Editing a minibinder against a bacterial DUF59 domain-containing protein

Target sequence: MVETAEFNEQDVLEKLKGIIDPELEVNIVDLGLVYKINLNGNGGIALDMTLTAKGCPISNVIKYEVEEALKSIPGVNDVTVNFVWEPEWNPSMIKSDALKRLKTH

Starting design: SRRERLIRLMLRLYRRFGRRSPKMREALLDAYIAFRNHPDISDEKMARHLRYVIRVVRKAVRRQ

Predicted complex (target, then binder):
Amino acid sequence: MVETAEFNEQDVLEKLKGIIDPELEVNIVDLGLVYKINLNGNGGIALDMTLTAKGCPISNVIKYEVEEALKSIPGVNDVTVNFVWEPEWNPSMIKSDALKRLKTH
Amino acid sequence: SRRERLIRLMLRLYRRFGRRSPKMREALLDAYIAFRNHPDISDEKMARHLRYVIRVVRKAVRRQ
Repeated sequence: MVETAEFNEQDVLEKLKGIIDPELEVNIVDLGLVYKINLNGNGGIALDMTLTAKGCPISNVIKYEVEEALKSIPGVNDVTVNFVWEPEWNPSMIKSDALKRLKTH
Repeated sequence: SRRERLIRLMLRLYRRFGRRSPKMREALLDAYIAFRNHPDISDEKMARHLRYVIRVVRKAVRRQ
């Protein structure tokens, strides 16, 4: 596969930073909700992510938003988003800068 | 009640915007069903989630 592909993991992370968790109003990357990003080299993205709580009533709306955001990256042709629950998310997974911002408001 | 008004708004979003794509229709329907089936979700939490759904719908409309 040619390394001059249109996108890489950093491009995926930047798009995911635009997606805000409805409970904490912090992006899903800074909350530590993104567990695994797999790029298949042919325009496919497989994303393993979690939510702050199992049973979120709008989980499929979040999944829709993630899929659409990643599809907007030039060169992406297939997106699979998997909700995973192991390891269970906890607040220690929040990036230190985001945690500091949460504490000031 | 406030809860019933929030659920009706979610239903309106489904009816108004669900025709845009099968994925959007499924996501909005699932959210509506979840709001009806979670009596222990506070009105404030439900309102927060509904605001998020509205933002997603508005962003999707702007993409097209």

The starting design is a 64-residue helical minibinder that meets the target mainly through its second and third helices. These lie against the target's P57 and I58, the helix running on from N60, and a loop carrying P22 and E23. All structures and binding effects here come from computer prediction, with no laboratory test behind them. Each candidate is built on the best design so far, called the reference, and compared with it.

The first candidate carries F35M and A60L. Binder F35, in helix 2, rests on target P57 and I58, while A60, in helix 3, only grazes target Y64. Looking at this pair, the predicted binding verdict is unfavorable. The binder cannot be placed with confidence. Losing a flat ring against proline or adding bulk near Y64 could each be responsible.

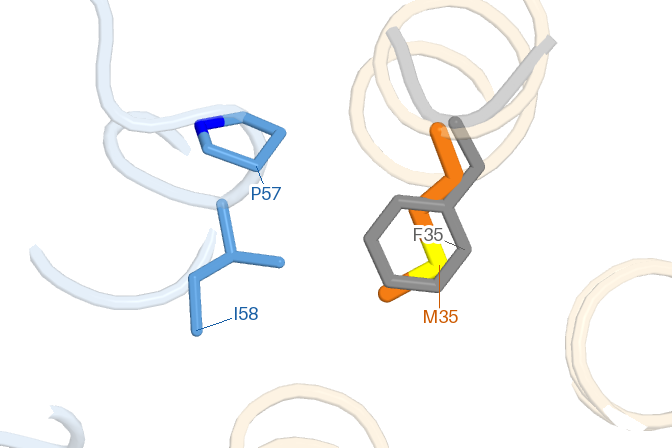
F35M beside target P57 and I58, with the old side chain in gray, the new one in orange and target residues in blue. Throughout, dashed lines are the polar contacts of just the one model drawn; some don't hold up in repeat predictions, and the text doesn't count them.

Next come I41G and R63A. The binder's loop residue I41 leans on target P57, and R63, in helix 3, brushes target E68 and A69. Computed against the reference, the outcome is negative for binding. Neither new residue holds a lasting contact. Glycine removes nonpolar cover from P57 and alanine removes a positive charge near an acid, so either may contribute.

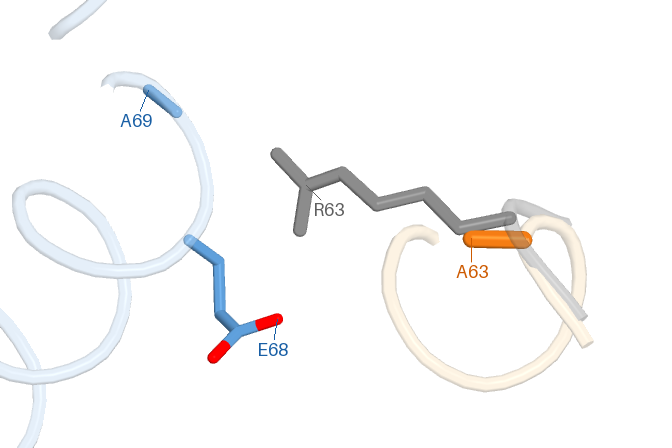
R63A with target E68 and A69.

A31I and V56W enlarge two small side chains. Binder A31, in helix 2, lightly touches target P57, I58 and V61; V56, in helix 3, sits against target V61, Y64 and E65. This variant is predicted to bind the target far worse. No reliable arrangement emerges, perhaps because one or both larger groups crowd the center of the interface.

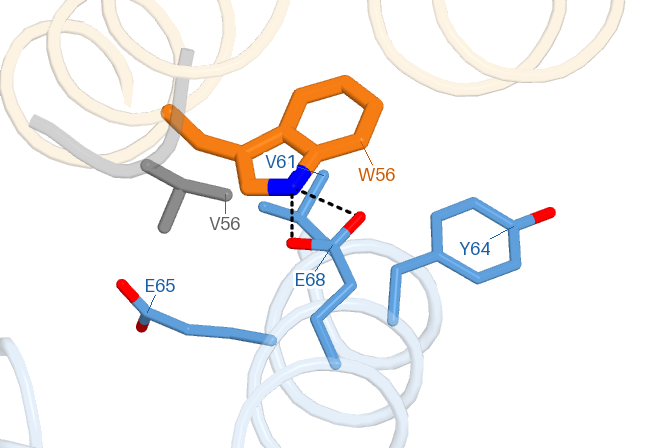
V56W among target V61, Y64, E65 and E68.

Another candidate pairs K23L with I41V, which shortens the residue leaning on target P57. Binder K23, in helix 2, lies along target Y64 and forms a salt bridge with E67, though it is also near the like-charged K71. The pair is expected to impair binding. The placement becomes uncertain. Leucine would remove any repulsion from K71 but also the salt bridge, and its effect cannot be separated from the valine's.

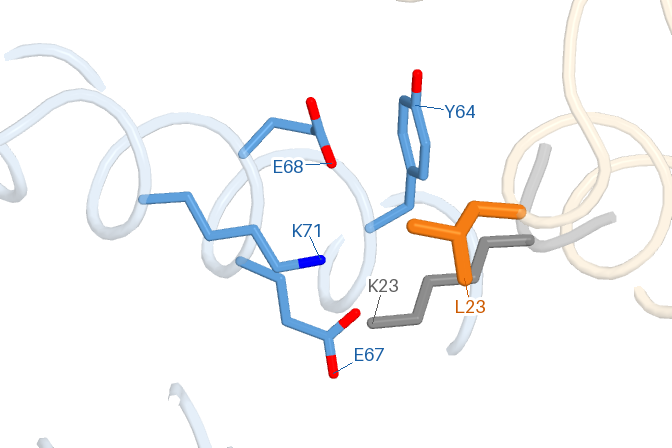
K23L near target Y64, E67, E68 and K71.

K45N and R48H alter helix 3 where it faces target E23, which touches binder K45 and forms a salt bridge with R48. As a result of these edits, predicted affinity decreases. The model finds no dependable fit. Asparagine is neutral and histidine mostly so, which plausibly leaves this acidic loop short of positive partners.

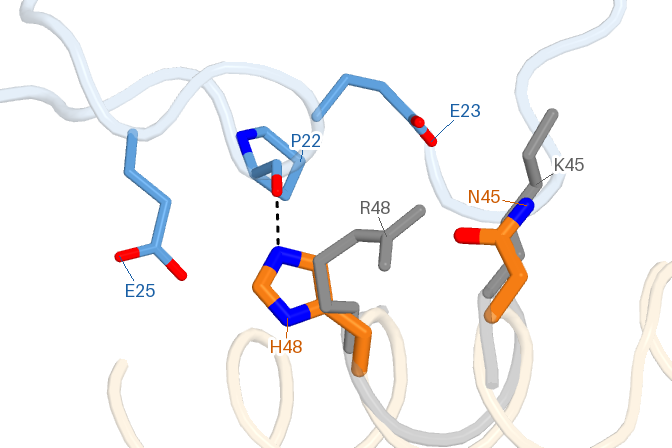
R48H and K45N facing target P22, E23 and E25.

A34G and Y52F each trim a side chain. Binder A34, in helix 2, contacts target P57. Y52, in helix 3, lies against target P22, I58, V61 and I62 and hydrogen bonds to E65. The computed binding verdict is strongly favorable, and this candidate becomes the reference. G34 only skims P57, while F52 keeps the nonpolar contacts and adds target I19 and I20. Binder R51 gains a salt bridge to E25, K59 a hydrogen bond to the G18 backbone, and R63 a contact with E68. A ring without a hydroxyl may settle better into this greasy pocket, although the glycine could share the credit.

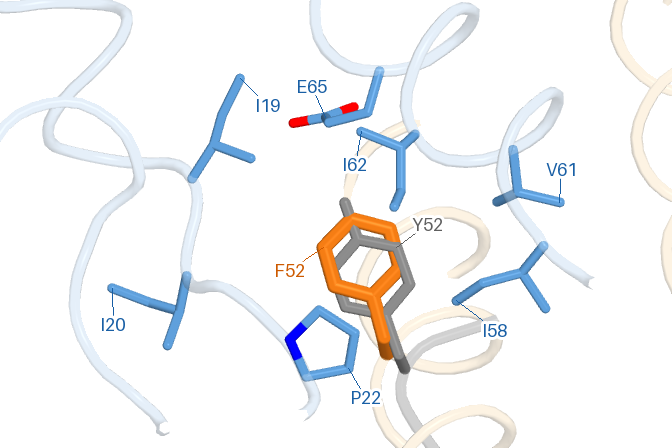
Y52F amid target I19, I20, P22, I58, V61, I62 and E65.

V56A comes alone, shrinking the binder valine that meets target V61, Y64 and E65. Computed against the new reference, the outcome is strongly negative for binding. Alanine reaches only E65, which binder F52 now touches too. The valine's methyl groups probably supply important nonpolar contact with V61 and Y64.

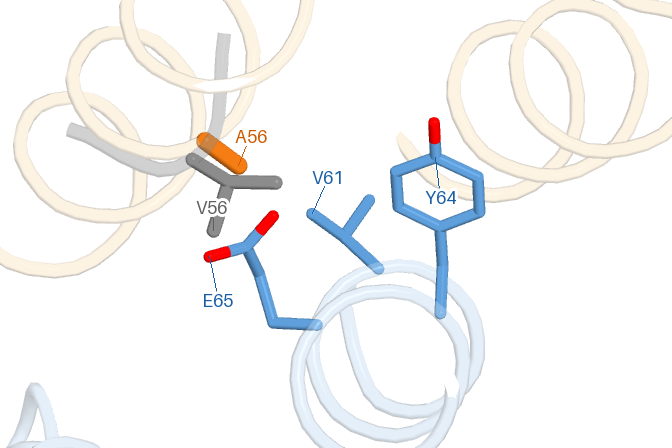
V56A with target V61, Y64 and E65.

F35K and V56L put a charge in place of the binder ring on target P57 and I58, and lengthen the valine beside V61, Y64 and E65. This variant is modelled as binding far worse. Its position on the target is unresolved. Lysine is a poor match for a nonpolar patch, and leucine may not fit the valine's space, but neither is tested alone.

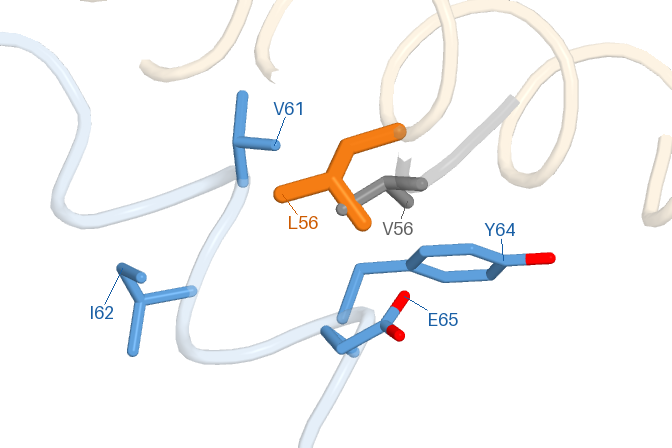
V56L next to target V61, I62, Y64 and E65.

V53W replaces a helix 3 valine that nestles against target I58 and V61. This edit is predicted to impair binding severely. No trustworthy complex forms in the model. The likely reason is that the helix already lies close to the target here, leaving no room for a double ring.

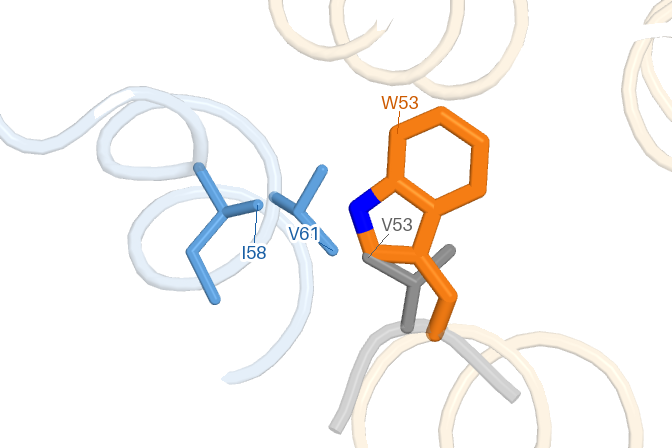
V53W against target I58 and V61.

K59E reverses a charge in helix 3, where the binder's lysine bridges to target E65 and hydrogen bonds to the G18 backbone. As a result, computed affinity falls sharply. Glutamate keeps no regular contact, and binder F52 loses target I20. An acid cannot donate the lysine's hydrogen bond and probably repels E65.

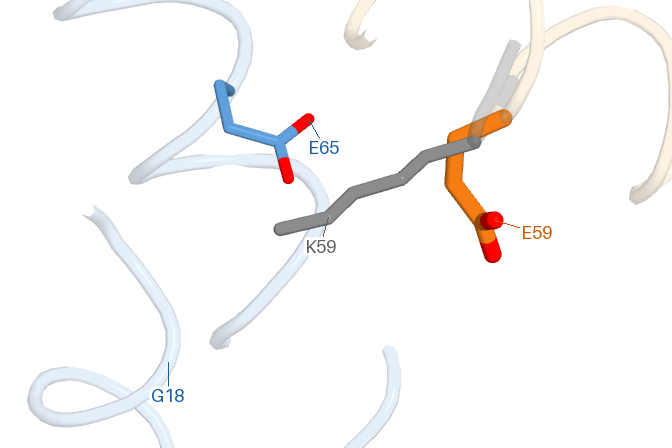
K59E with target G18 and E65.

H49Q changes a helix 3 histidine that touches target P22, E23, P57 and I58 and hydrogen bonds to E23. The predicted binding verdict is favorable, and Q49 joins the reference. Glutamine keeps the E23 bond and the I58 contact but lets go of both prolines. Binder R51 also loses its bridge to E25, and F52 its contact with I20. These losses do not explain the gain; a flexible amide may simply meet E23 more comfortably than a ring.

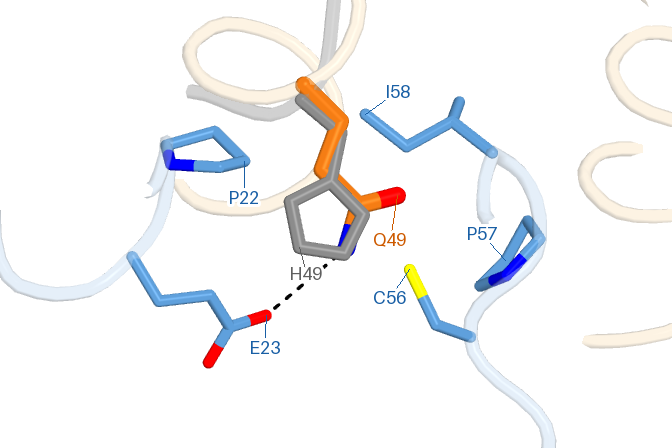
H49Q among target P22, E23, C56, P57 and I58.

L28F and I41L follow. Binder L28, in helix 2, hardly reaches target V61, and I41 rests on P57. Computed against the reference, the outcome is positive for binding, so both are carried forward. F28 now lies firmly against V61, L41 only brushes P57, and binder F52 picks up target I20 and E65. Fuller cover of V61 is a reasonable explanation, though the leucine's part is unknown.

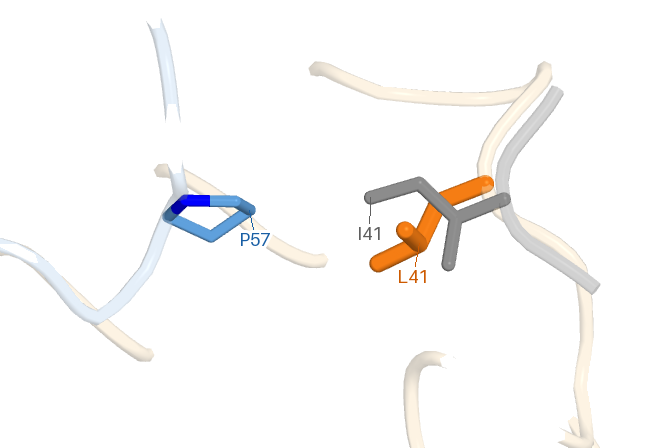
I41L beside target P57.

E4R and R51A lie outside the core of the interface. Binder E4, in helix 1, has no persistent target contact, and R51, in helix 3, now just grazes target E25. This variant is predicted to bind about as well, and the reference stays. Neither new residue engages the target, and F52 loses I20. Both positions seem to matter little, unless their effects cancel.

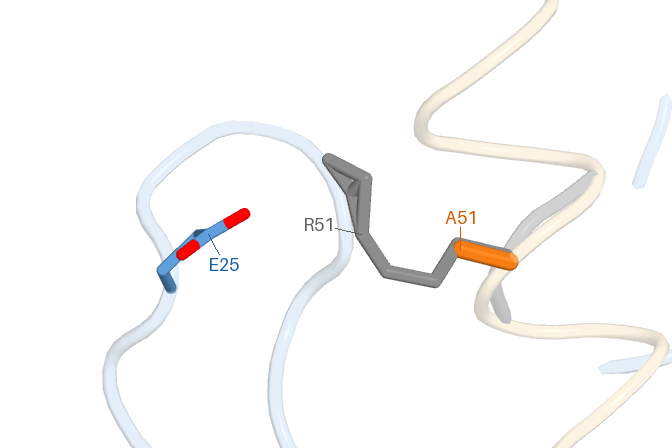
R51A near target E25.

H38M is combined with V56A. The binder's loop residue H38 hydrogen bonds to the backbone of target G55, and V56 still meets V61, Y64 and E65. The pair is expected to impair binding greatly. M38 trades the hydrogen bond for contact with P57, A56 again reaches only E65, and binder F28 loses V61. Since V56A alone brings a large predicted loss on an earlier reference, it may account for this one; methionine does not rescue it.

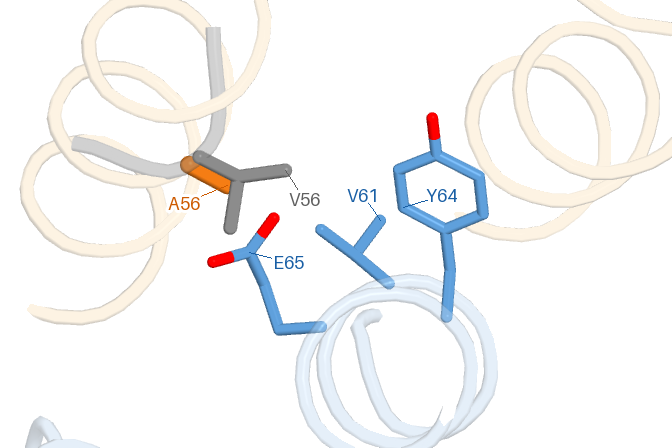
V56A beside target V61, Y64 and E65.

V53T and R58A both fall in helix 3. Binder V53 touches target I58 and V61, whereas R58 has no stable target partner. With these edits, modelled affinity drops steeply. T53 keeps V61 but loses I58, and A58 stays clear of the target. Binder F28 loses V61, F52 loses I20, and K59 loses its G18 bond. A hydroxyl in this nonpolar spot is the likelier cause, though an indirect effect of R58A is possible.

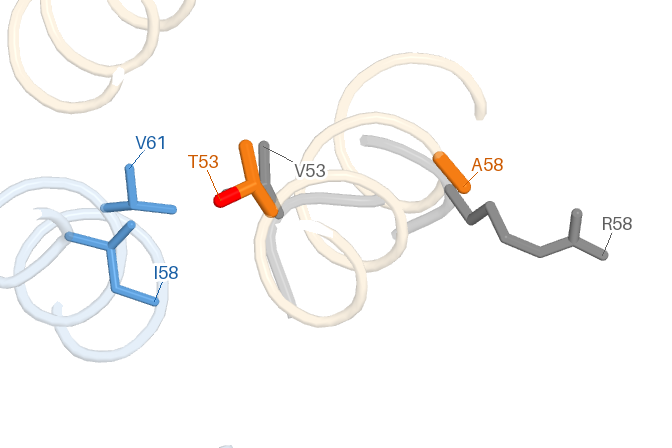
V53T and R58A with target I58 and V61.

R20L comes with Q49N. Binder R20, in helix 1, makes no sustained target contact, and Q49 bonds to target E23 and touches I58. The predicted binding verdict is strongly unfavorable. N49 keeps both partners and L20 has none, but binder R48 loses its E23 salt bridge, F28 loses V61, and F52 loses I20. The shorter amide may pull helix 3 out of position to reach E23, or R20L may disturb the binder itself.

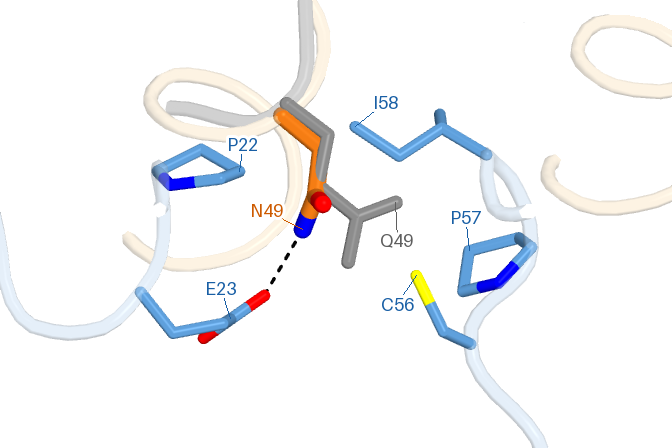
Q49N among target P22, E23, C56, P57 and I58.

The best design overall carries L28F, A34G, I41L, H49Q and Y52F. It is predicted to bind far better than the start, with a confidently modelled interface.

Final design: SRRERLIRLMLRLYRRFGRRSPKMREAFLDAYIGFRNHPDLSDEKMARQLRFVIRVVRKAVRRQ

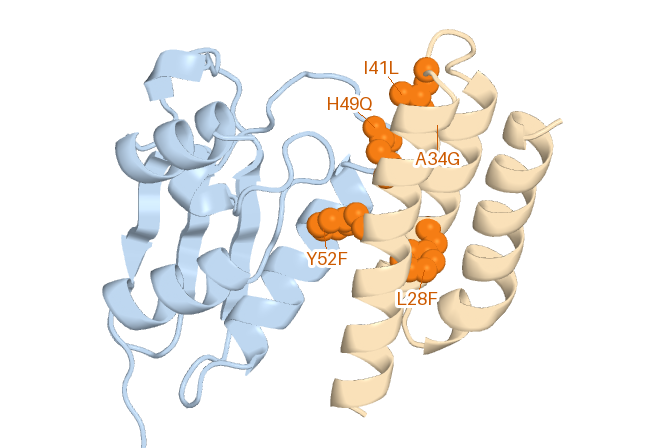
The whole final complex, with the target in pale blue, the binder in pale orange and side chains that differ from the start as orange spheres.

For this target, the predictions favor a closely fitted nonpolar core. Binder F52 occupies the pocket lined by target I19, I20, P22, I58, V61 and I62, while F28 covers V61 and F35 covers P57 and I58, though each ring's support comes from paired edits. Binder positions 53 and 56 do best with valine among the residues tried. Tryptophan at 53 and alanine at 56 are each costly alone, and candidates with threonine at 53, or leucine or tryptophan at 56, also fare badly.

Around that core, the predictions favor positive charges and hydrogen bond donors facing the target's acids. Binder K59, serving target E65 and the G18 backbone, is the clearest case, and an acid there should be avoided. Glutamine is preferred at binder position 49, beside target E23, with weaker evidence for keeping R48 opposite E23, K23 opposite E67 and R63 near E65 and E68. Binder positions 4 and 51 appear more forgiving, whereas changes of size or polarity against target I58 and V61 call for the most care.